# Side-chain substitutions in a minibinder against zymogen granule protein 16 homolog B

The target is zymogen granule protein 16 homolog B from Eulipotyphla.

Target sequence: MLLWLSVLLCSGACWAGELLGAGGGWYFNSPPDNTNDITAIEASFGDAGLMKSIRLRFGSAWGPKYGVEGGRTQTFVLQPGEHVTSVYGSGKAFIRYLVFYTDQGRWFPFGKEEGNTFTAQGDLSGKVLTGVFGQHRLLGITGIGFQWDYPLVQPAADDNNNNNNDNNNNNDDGDQEPSTTGE

Starting binder sequence: LHKISESELVKLMHKMGKMANKILENAEDHDHDGEGSKKSKKLVKAARKIFKAAMEAMKELLAAQQ

Predicted complex (target, then binder):
């Protein structure tokens, strides 16, 4: 019942998705940043496959780490003008897996797919990921939700004028850090 | 024709992403040192291009059914 009042109070600020996963525990919420877009996502997962923490970079500055200590950390760095447009994930009592998809055709998986699947996305109007919220217990993140709004920096130009043959020698396609091995 | 949801688009993107990752894994298992790095980068670039084109086509389909 008190959770319903909290949801009502948040509904007037921006479009926020539902809490995904089992949930339970302490709440966290990234405050809106009206000056900078998200430029990187950092998450850690423990050896047992539990999501431990998530952290967002806005512009050049990292926000707080949400969740608990531990696990192995991976970082997804976005290209200039690149934004996250959808998320696929799965979990059990704890979040086990999140994949972030971008408007530049890139994706980055965190963790390993186990449990019940879910999706989250902005809408077709051009909204992008602007924040996260969720719940965690002592062992990790139990539920996660995503905030969507219009980007502050325009997405990188599509191939409107140069889609014929200019993309075949493009060195500025950006980072090649999918969650493959090595780095 | 059923109305395709945004959730179904994300699930399709996930399946495509998993397929692309398997292709890249096989290529890197062969040449994980460096000489295969050019081929892996070319495969990543091609996969990203296909993925972006599929996203644009699906966005057009979703818009058309509204």
């Amino acid at each position: 019942m008190l959770l319903w009042l909290s949801v009502l109070l948040c509904s007037g600020a921006c479009w926020a998705g539902e809490l995904l996963g089992a949930g339970g525990g302490w709440y966290f919420n990234s405050p809106p940043d009206n000056t900078n877009d998200i430029t990187a996502i950092e998450a850690s997962f423990g050896d047992a496959g539990l999501m431990k923490s998530i952290r967002l970079r806005f512009g050049s500055a990292w926000g707080p780490k949400y969740g608990v200590e531990g696990g192995r950390t991976q970082t997804f760095v976005l290209q200039p003008g690149e934004h996250v447009t959808s998320v696929y994930g799965s979990g059990k009592a704890f979040i086990r897996y999140l994949v972030f998809y971008t408007d530049q055709g890139r994706w980055f998986p965190f963790g390993k797919e186990e449990g019940n699947t879910f999706t989250a996305q902005g809408d077709l109007s051009g909204k992008v990921l602007t924040g996260v919220f969720g719940q965690h217990r002592l062992l990790g993140i139990t539920g996660i939700g995503f905030q969507w709004d219009y980007p502050l920096v325009q997405p990188a130009a599509d191939d409107n004028n140069n889609n014929n043959n200019d993309n075949n020698n493009n060195n500025d396609d950006g980072d090649q850090e999918p969650s493959t091995t090595g780095e | 024709l059923h109305k395709i949801s945004e959730s179904e688009l994300v699930k399709l993107m996930h399946k495509m992403g998993k397929m692309a990752n398997k292709i890249l894994e096989n290529a890197e298992d062969h040449d994980h040192d460096g000489e295969g790095s050019k081929k892996s980068k070319k495969l990543v670039k091609a996969a990203r291009k296909i993925f972006k084109a599929a996203m644009e086509a699906m966005k057009e389909l979703l818009a058309a059914q509204q």

All structures and effects on binding described here are computed predictions, and none has been measured.

## 1. K41N

The predicted affinity conferred by K41N roughly equals that of the starting design, which remains the working design. Neither side chain at this position on the binder's second helix makes steady contact with the target. The pose shifts and binder E6 loses its hydrogen bond to the backbone of target L124, at no evident cost.

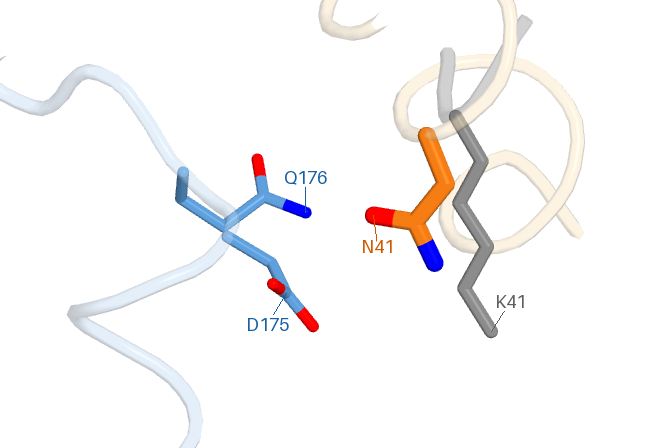
K41N near target D175 and Q176, with the old binder laid onto the new pose; in the close-ups the old side chain is gray, the new one orange and the target's residues blue. Each close-up shows one of several predicted models, with close polar atoms joined by dashes; the description keeps to bonds found in a majority of the models.

## 2. L62F

When L62F is modeled, the complex is destabilized, and the substitution is dropped. Binder L62, near the end of the second helix, packs against L124 in a target loop. The mutant cannot be placed reliably, but a rigid aromatic ring may be too bulky for this aliphatic contact.

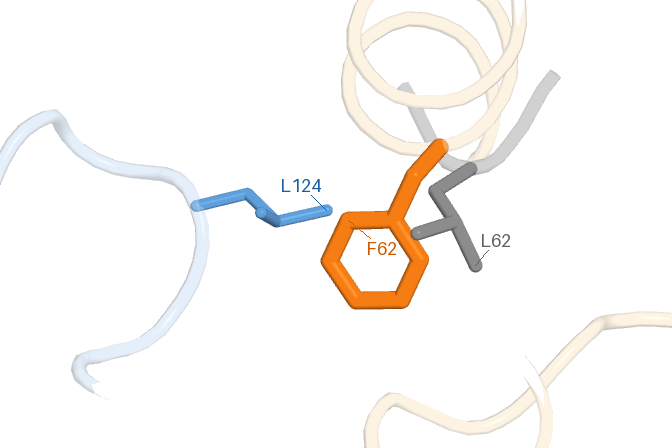
L62F beside target L124.

## 3. H14L/A20T

Introducing H14L/A20T is predicted to lower binding, so neither substitution is kept. On the binder's first helix, H14 lies against target Y88 and Y97 and hydrogen-bonds to Y101 and E113, while A20 touches target W107. Leucine cannot supply those bonds, and β-branched threonine suits helices poorly. Either could be responsible, and the mutant's pose is too uncertain to interpret.

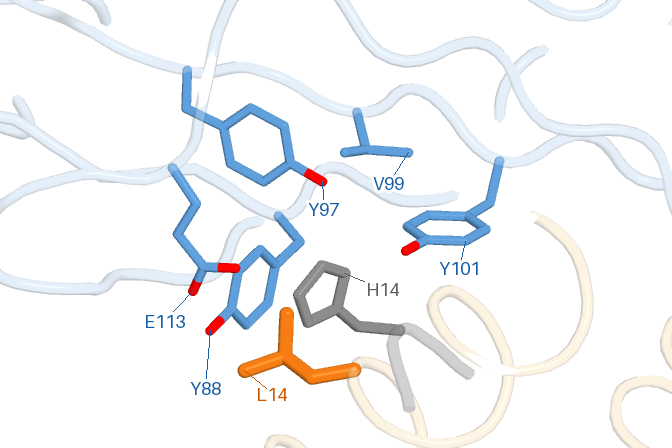
H14L among target Y88, Y97, Y101 and E113, with the mutant laid onto the earlier pose.

## 4. E6K/G17Q

E6K/G17Q, in the binder's first helix, disfavors binding in the prediction and is discarded. Binder E6 rests against target Q121 and D123 and bonds to the L124 backbone, whereas G17 only grazes target W107. No dependable pose emerges. The charge reversal may disturb the loop contact, or glutamine may crowd the tryptophan.

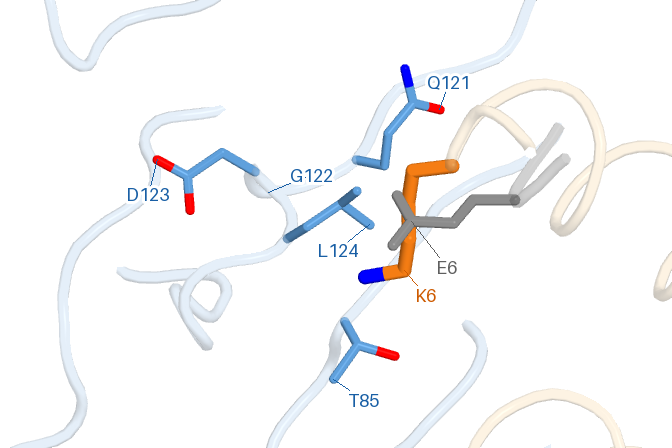
E6K near target Q121, D123 and L124.

## 5. M13T/F51T

The predicted affinity conferred by M13T/F51T trails that of the working design, which stands. Binder M13 and F51 converge on target Y101 from different helices, and F51 also covers target G105 and W107. The mutant's placement is uncertain, but two short, polar threonines probably leave this aromatic surface poorly covered.

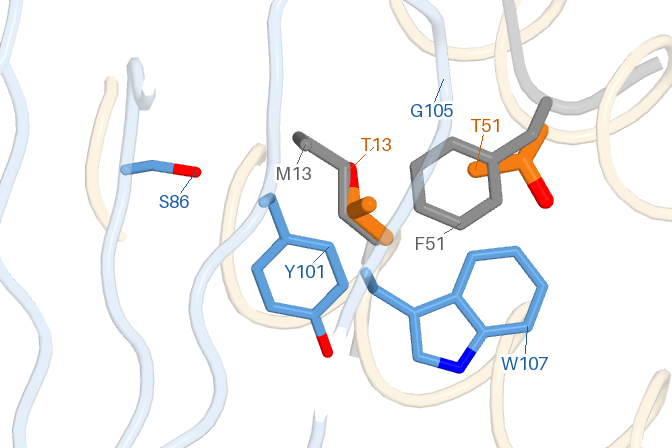
M13T/F51T with target S86, Y101, G105 and W107.

## 6. L62I

When L62I is modeled, the stability of the complex is essentially unaffected, and leucine is retained. Isoleucine preserves the contact with target L124. In a shifted pose, binder K59 also reaches L124, while binder E6 loses its bond to that residue's backbone. Set beside L62F, this suggests that the site accepts aliphatic side chains of about leucine's size.

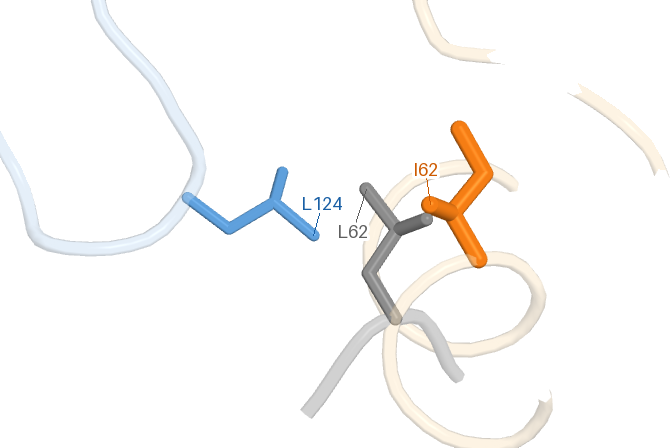
L62I beside target L124.

## 7. K11R

Introducing K11R is expected to raise binding, and this mutant becomes the working design. Lysine at this first-helix position touches only target T119. Arginine keeps that contact, adds packing against target Y88 and hydrogen-bonds to target T117. Its flat guanidinium group, with several hydrogen-bond donors, plausibly suits these aromatic and hydroxyl-bearing strand residues. The gain comes despite loss of the bond between binder E6 and target L124.

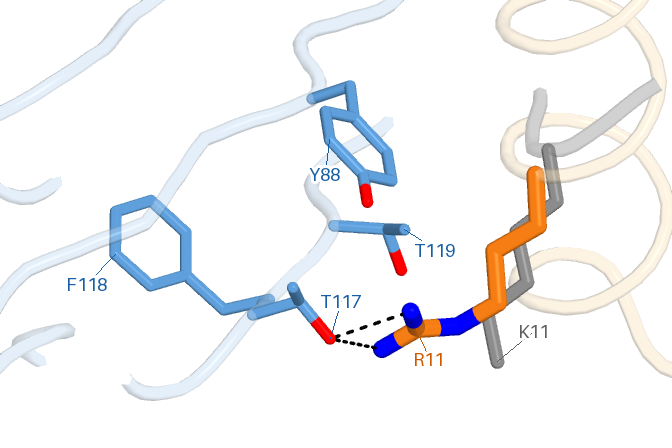
K11R with target Y88, T117 and T119.

## 8. K52Y

K52Y, on the binding face of the second helix, strongly disfavors predicted binding and is rejected. Binder K52 lies against target Q104, and the mutant has no trustworthy pose. With target D103 and D158 nearby, a flexible, positive side chain may fit better than a bulky, neutral ring.

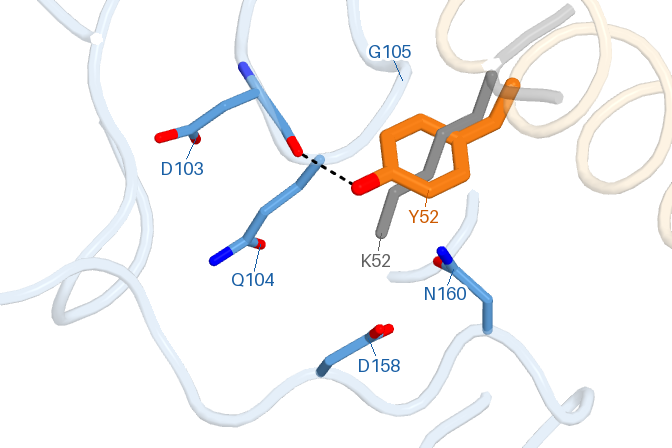
K52Y near target D103, Q104 and D158.

## 9. A20L

The predicted affinity conferred by A20L exceeds that of the working design, and the substitution is carried forward. Both side chains contact target W107, but leucine offers more nonpolar surface to the indole ring. The neighboring binder residue N21 now also packs against W107 and hydrogen-bonds to it. Fuller coverage of this tryptophan is the likely source of the gain.

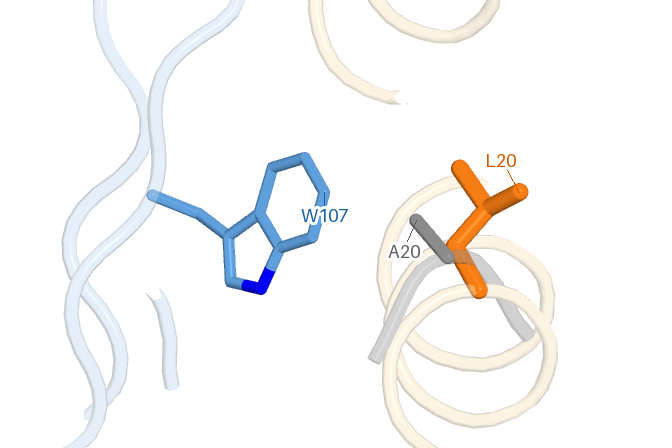
A20L against target W107.

## 10. G17S/R48Q

When G17S/R48Q is modeled, the complex is stabilized, and both substitutions join the working design. Where glycine scarcely reached target W107, binder S17 packs against W107 and Y101 and hydrogen-bonds to Y101. On the second helix, R48 held a positive charge close to target R106; glutamine removes it while contacting both G105 and R106. Filling a gap and relieving repulsion could each help, and their shares are unresolved. Binder H14 meanwhile loses its bond to target E113.

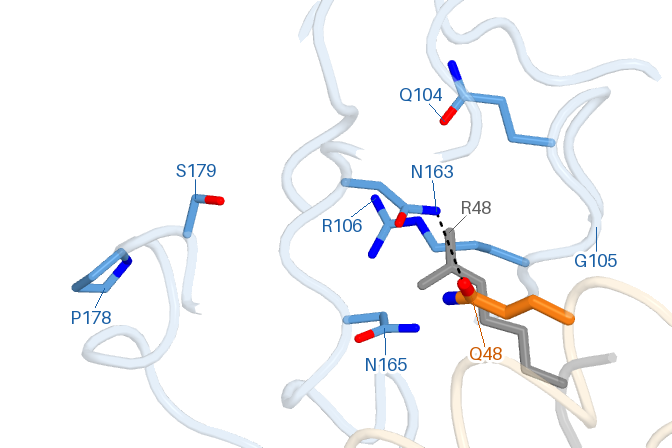
R48Q near target Q104, G105 and R106.

## 11. K45M/Q48S

Introducing K45M/Q48S is predicted to lower binding, and the pair is not adopted. Binder position 45 has no persistent target contact with either side chain. Serine at 48 trades glutamine's packing on target G105 and R106 for a hydrogen bond to the G105 backbone. The pose shifts, and binder H14 regains its bond to target E113. Lost packing may explain the decline, although an indirect effect of K45M remains possible.

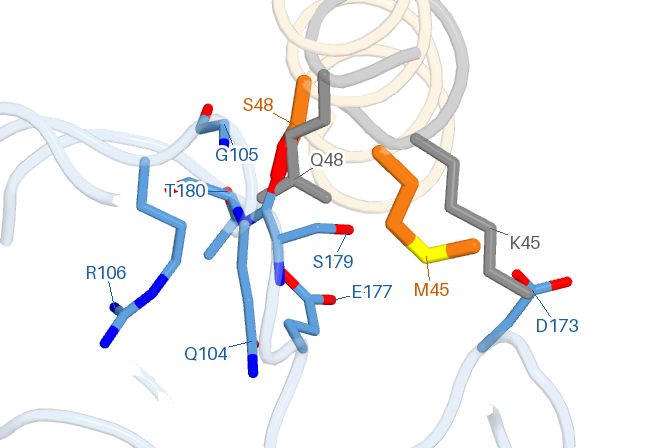
K45M/Q48S near target Q104, G105 and R106.

## 12. M13S/L24E

M13S/L24E, in the first helix, strongly disfavors binding in the model and is set aside. Binder S13 still touches target Y101, but with a much smaller side chain, and position 24 makes no lasting target contact before or after. Binder H14 gains bonds to target Y101 and E113, yet N21 stops packing against target W107 and Q48 leaves target G105 and R106. Replacing two hydrophobic residues may loosen both the interface and the binder's own fold.

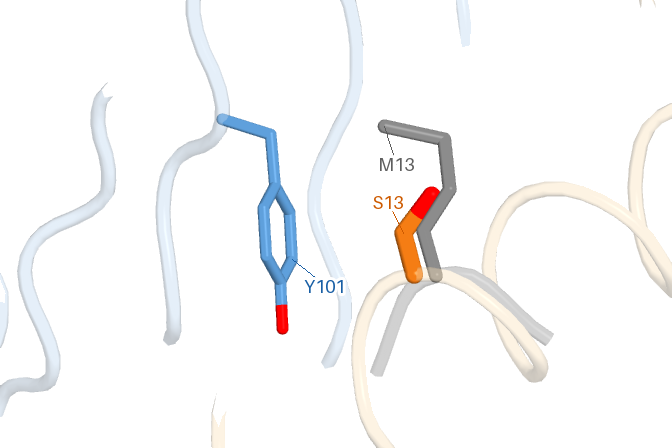
M13S beside target Y101, with the old binder laid onto the new pose.

## 13. H14A

The predicted affinity conferred by H14A trails that of the working design, so histidine stays. Binder H14 at this stage packs against target Y88 and Y97 and hydrogen-bonds to Y97. Alanine retains only the Y88 contact, and binder Q48 also loses touch with target G105. This single substitution suggests that a polar ring able to span both tyrosines is valuable, consistent with the result for H14L/A20T.

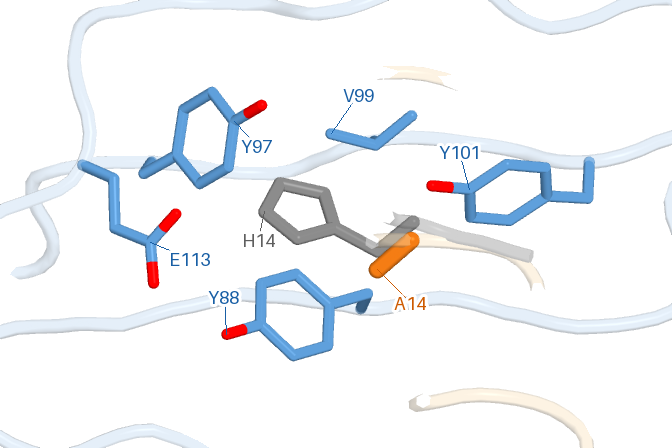
H14A among target Y88, Y97, Y101 and E113.

## 14. E6M/S7D

When E6M/S7D is modeled, the complex is about as stable as before, and the working design is unchanged. Methionine at binder position 6 adds target L124 to the existing Q121 contact, while aspartate at 7 preserves serine's hydrogen bond to target T119. Binder K52 also forms a salt bridge with target D158. Why these additions bring no net gain is unclear.

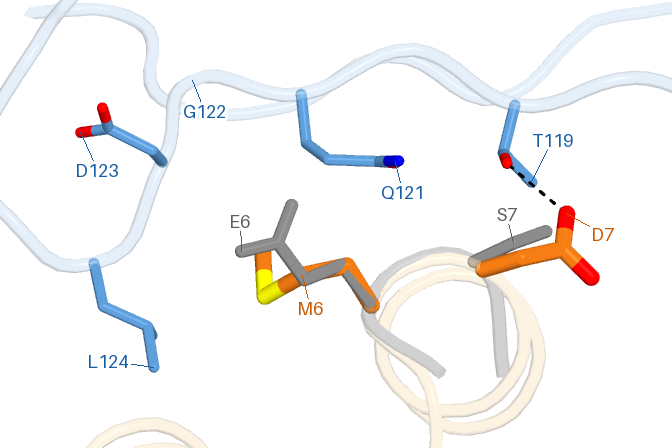
E6M/S7D with target T119, Q121 and L124.

## 15. R11K/M55R

Introducing R11K/M55R is expected to lower binding, and neither substitution is retained. Lysine at binder position 11 gives up target Y88 and T117, keeping only T119. Arginine at 55 contacts target T85, whereas methionine lay against D103. In the shifted pose, binder E6 reaches target L124 and H14 bonds to target Y101 and E113, but N21 no longer packs against target W107. Reversing the favorable K11R probably contributes, leaving the effect of M55R uncertain.

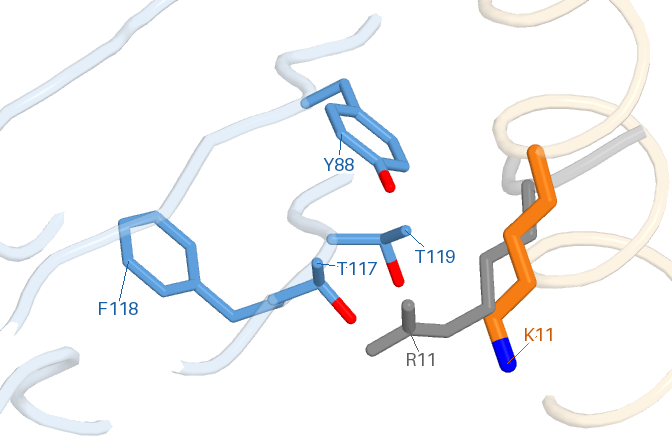
R11K with target Y88, T117 and T119.

## 16. L24I

L24I, in the first helix, has a roughly neutral influence on predicted binding and is not taken up. Neither isomer engages the target consistently, so exchanging one hydrophobic side chain for another here appears to matter little.

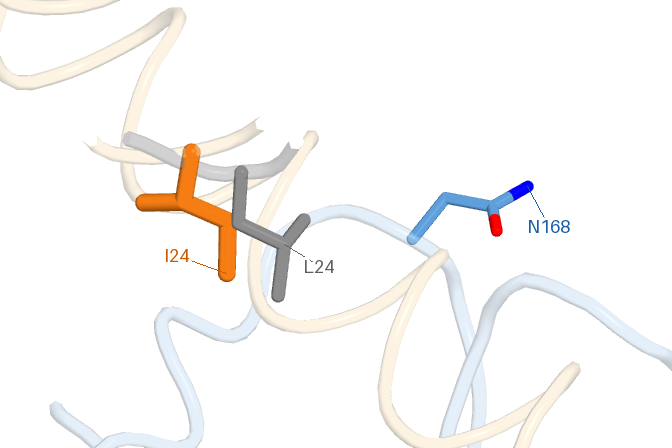
L24I with target N168.

## 17. R11K/S17G

The predicted affinity conferred by R11K/S17G falls far below that of the working design, which keeps arginine and serine. Binder K11 contacts target Y88 and T119 but lacks the bond to T117. Glycine at 17 loses target Y101 and only brushes W107. Binder H14 recovers its bond to target E113, evidently without compensating. The large loss suggests that serine matters alongside arginine, though it is not tested alone.

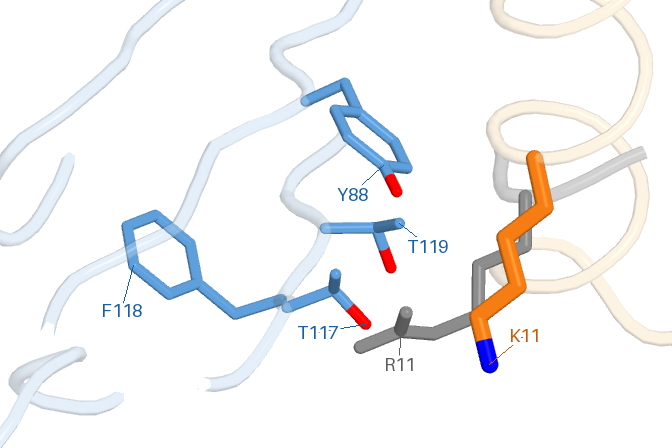
R11K with target Y88, T117 and T119.

## 18. E6M/F51M

When E6M/F51M is modeled, the complex is stabilized, and both substitutions are adopted. Binder M6 again reaches target Q121 and L124. M51 keeps phenylalanine's contacts with target G105 and W107 but relinquishes Y101, and binder M55 leaves target D103. A flexible hydrophobic side chain may fit better at 51 now that binder S17 and L20 share this surface. The neutral result for E6M/S7D hints at a role for F51M, but S7D could have masked a benefit from E6M.

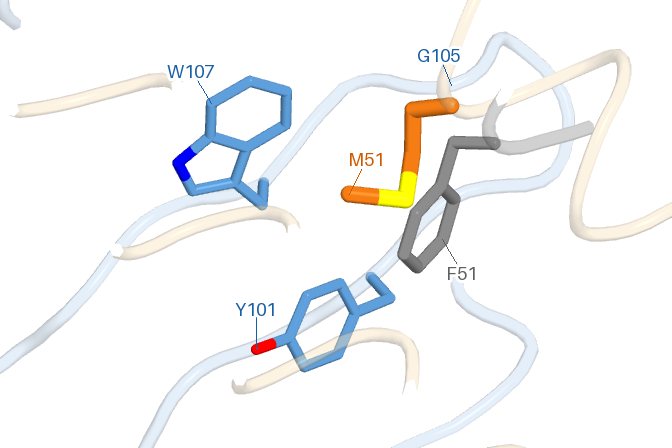
F51M with target Y101, G105 and W107.

## The final design and the target's preferences

The best design carries E6M/K11R/G17S/A20L/R48Q/F51M. It has a confidently modeled interface and is predicted to bind far better than the starting design.

Final binder sequence: LHKISMSELVRLMHKMSKMLNKILENAEDHDHDGEGSKKSKKLVKAAQKIMKAAMEAMKELLAAQQ

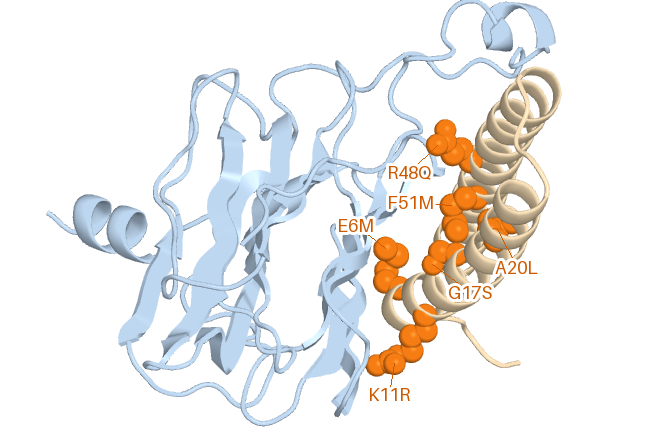
The final complex, with the target pale blue, the binder pale orange and the side chains that differ from the start shown as orange spheres.

The predictions favor close coverage of target Y101 and W107 by hydrophobic binder residues at 13, 20 and 51, with small, hydrogen-bonding S17 and N21 alongside. Across target Y88, Y97, T117 and T119, they favor arginine at 11 and histidine at 14, which combine packing with hydrogen bonds. These two substitution-tested positions are flanked by S7, which bonds to target T119, and by V10 and K18, which are never varied but supply packing and a salt bridge to target E113, respectively.

At the target's loops, the preferred designs place neutral glutamine at binder position 48 beside R106, lysine at 52 near Q104 and D158, and methionine at 6 and leucine or isoleucine at 62 against L124. The predictions argue against the aromatic residues tried at 52 and 62, against shortening 11 or 14, and, from paired substitutions only, against small polar residues at 13, 48 and 51 or a return to glycine at 17.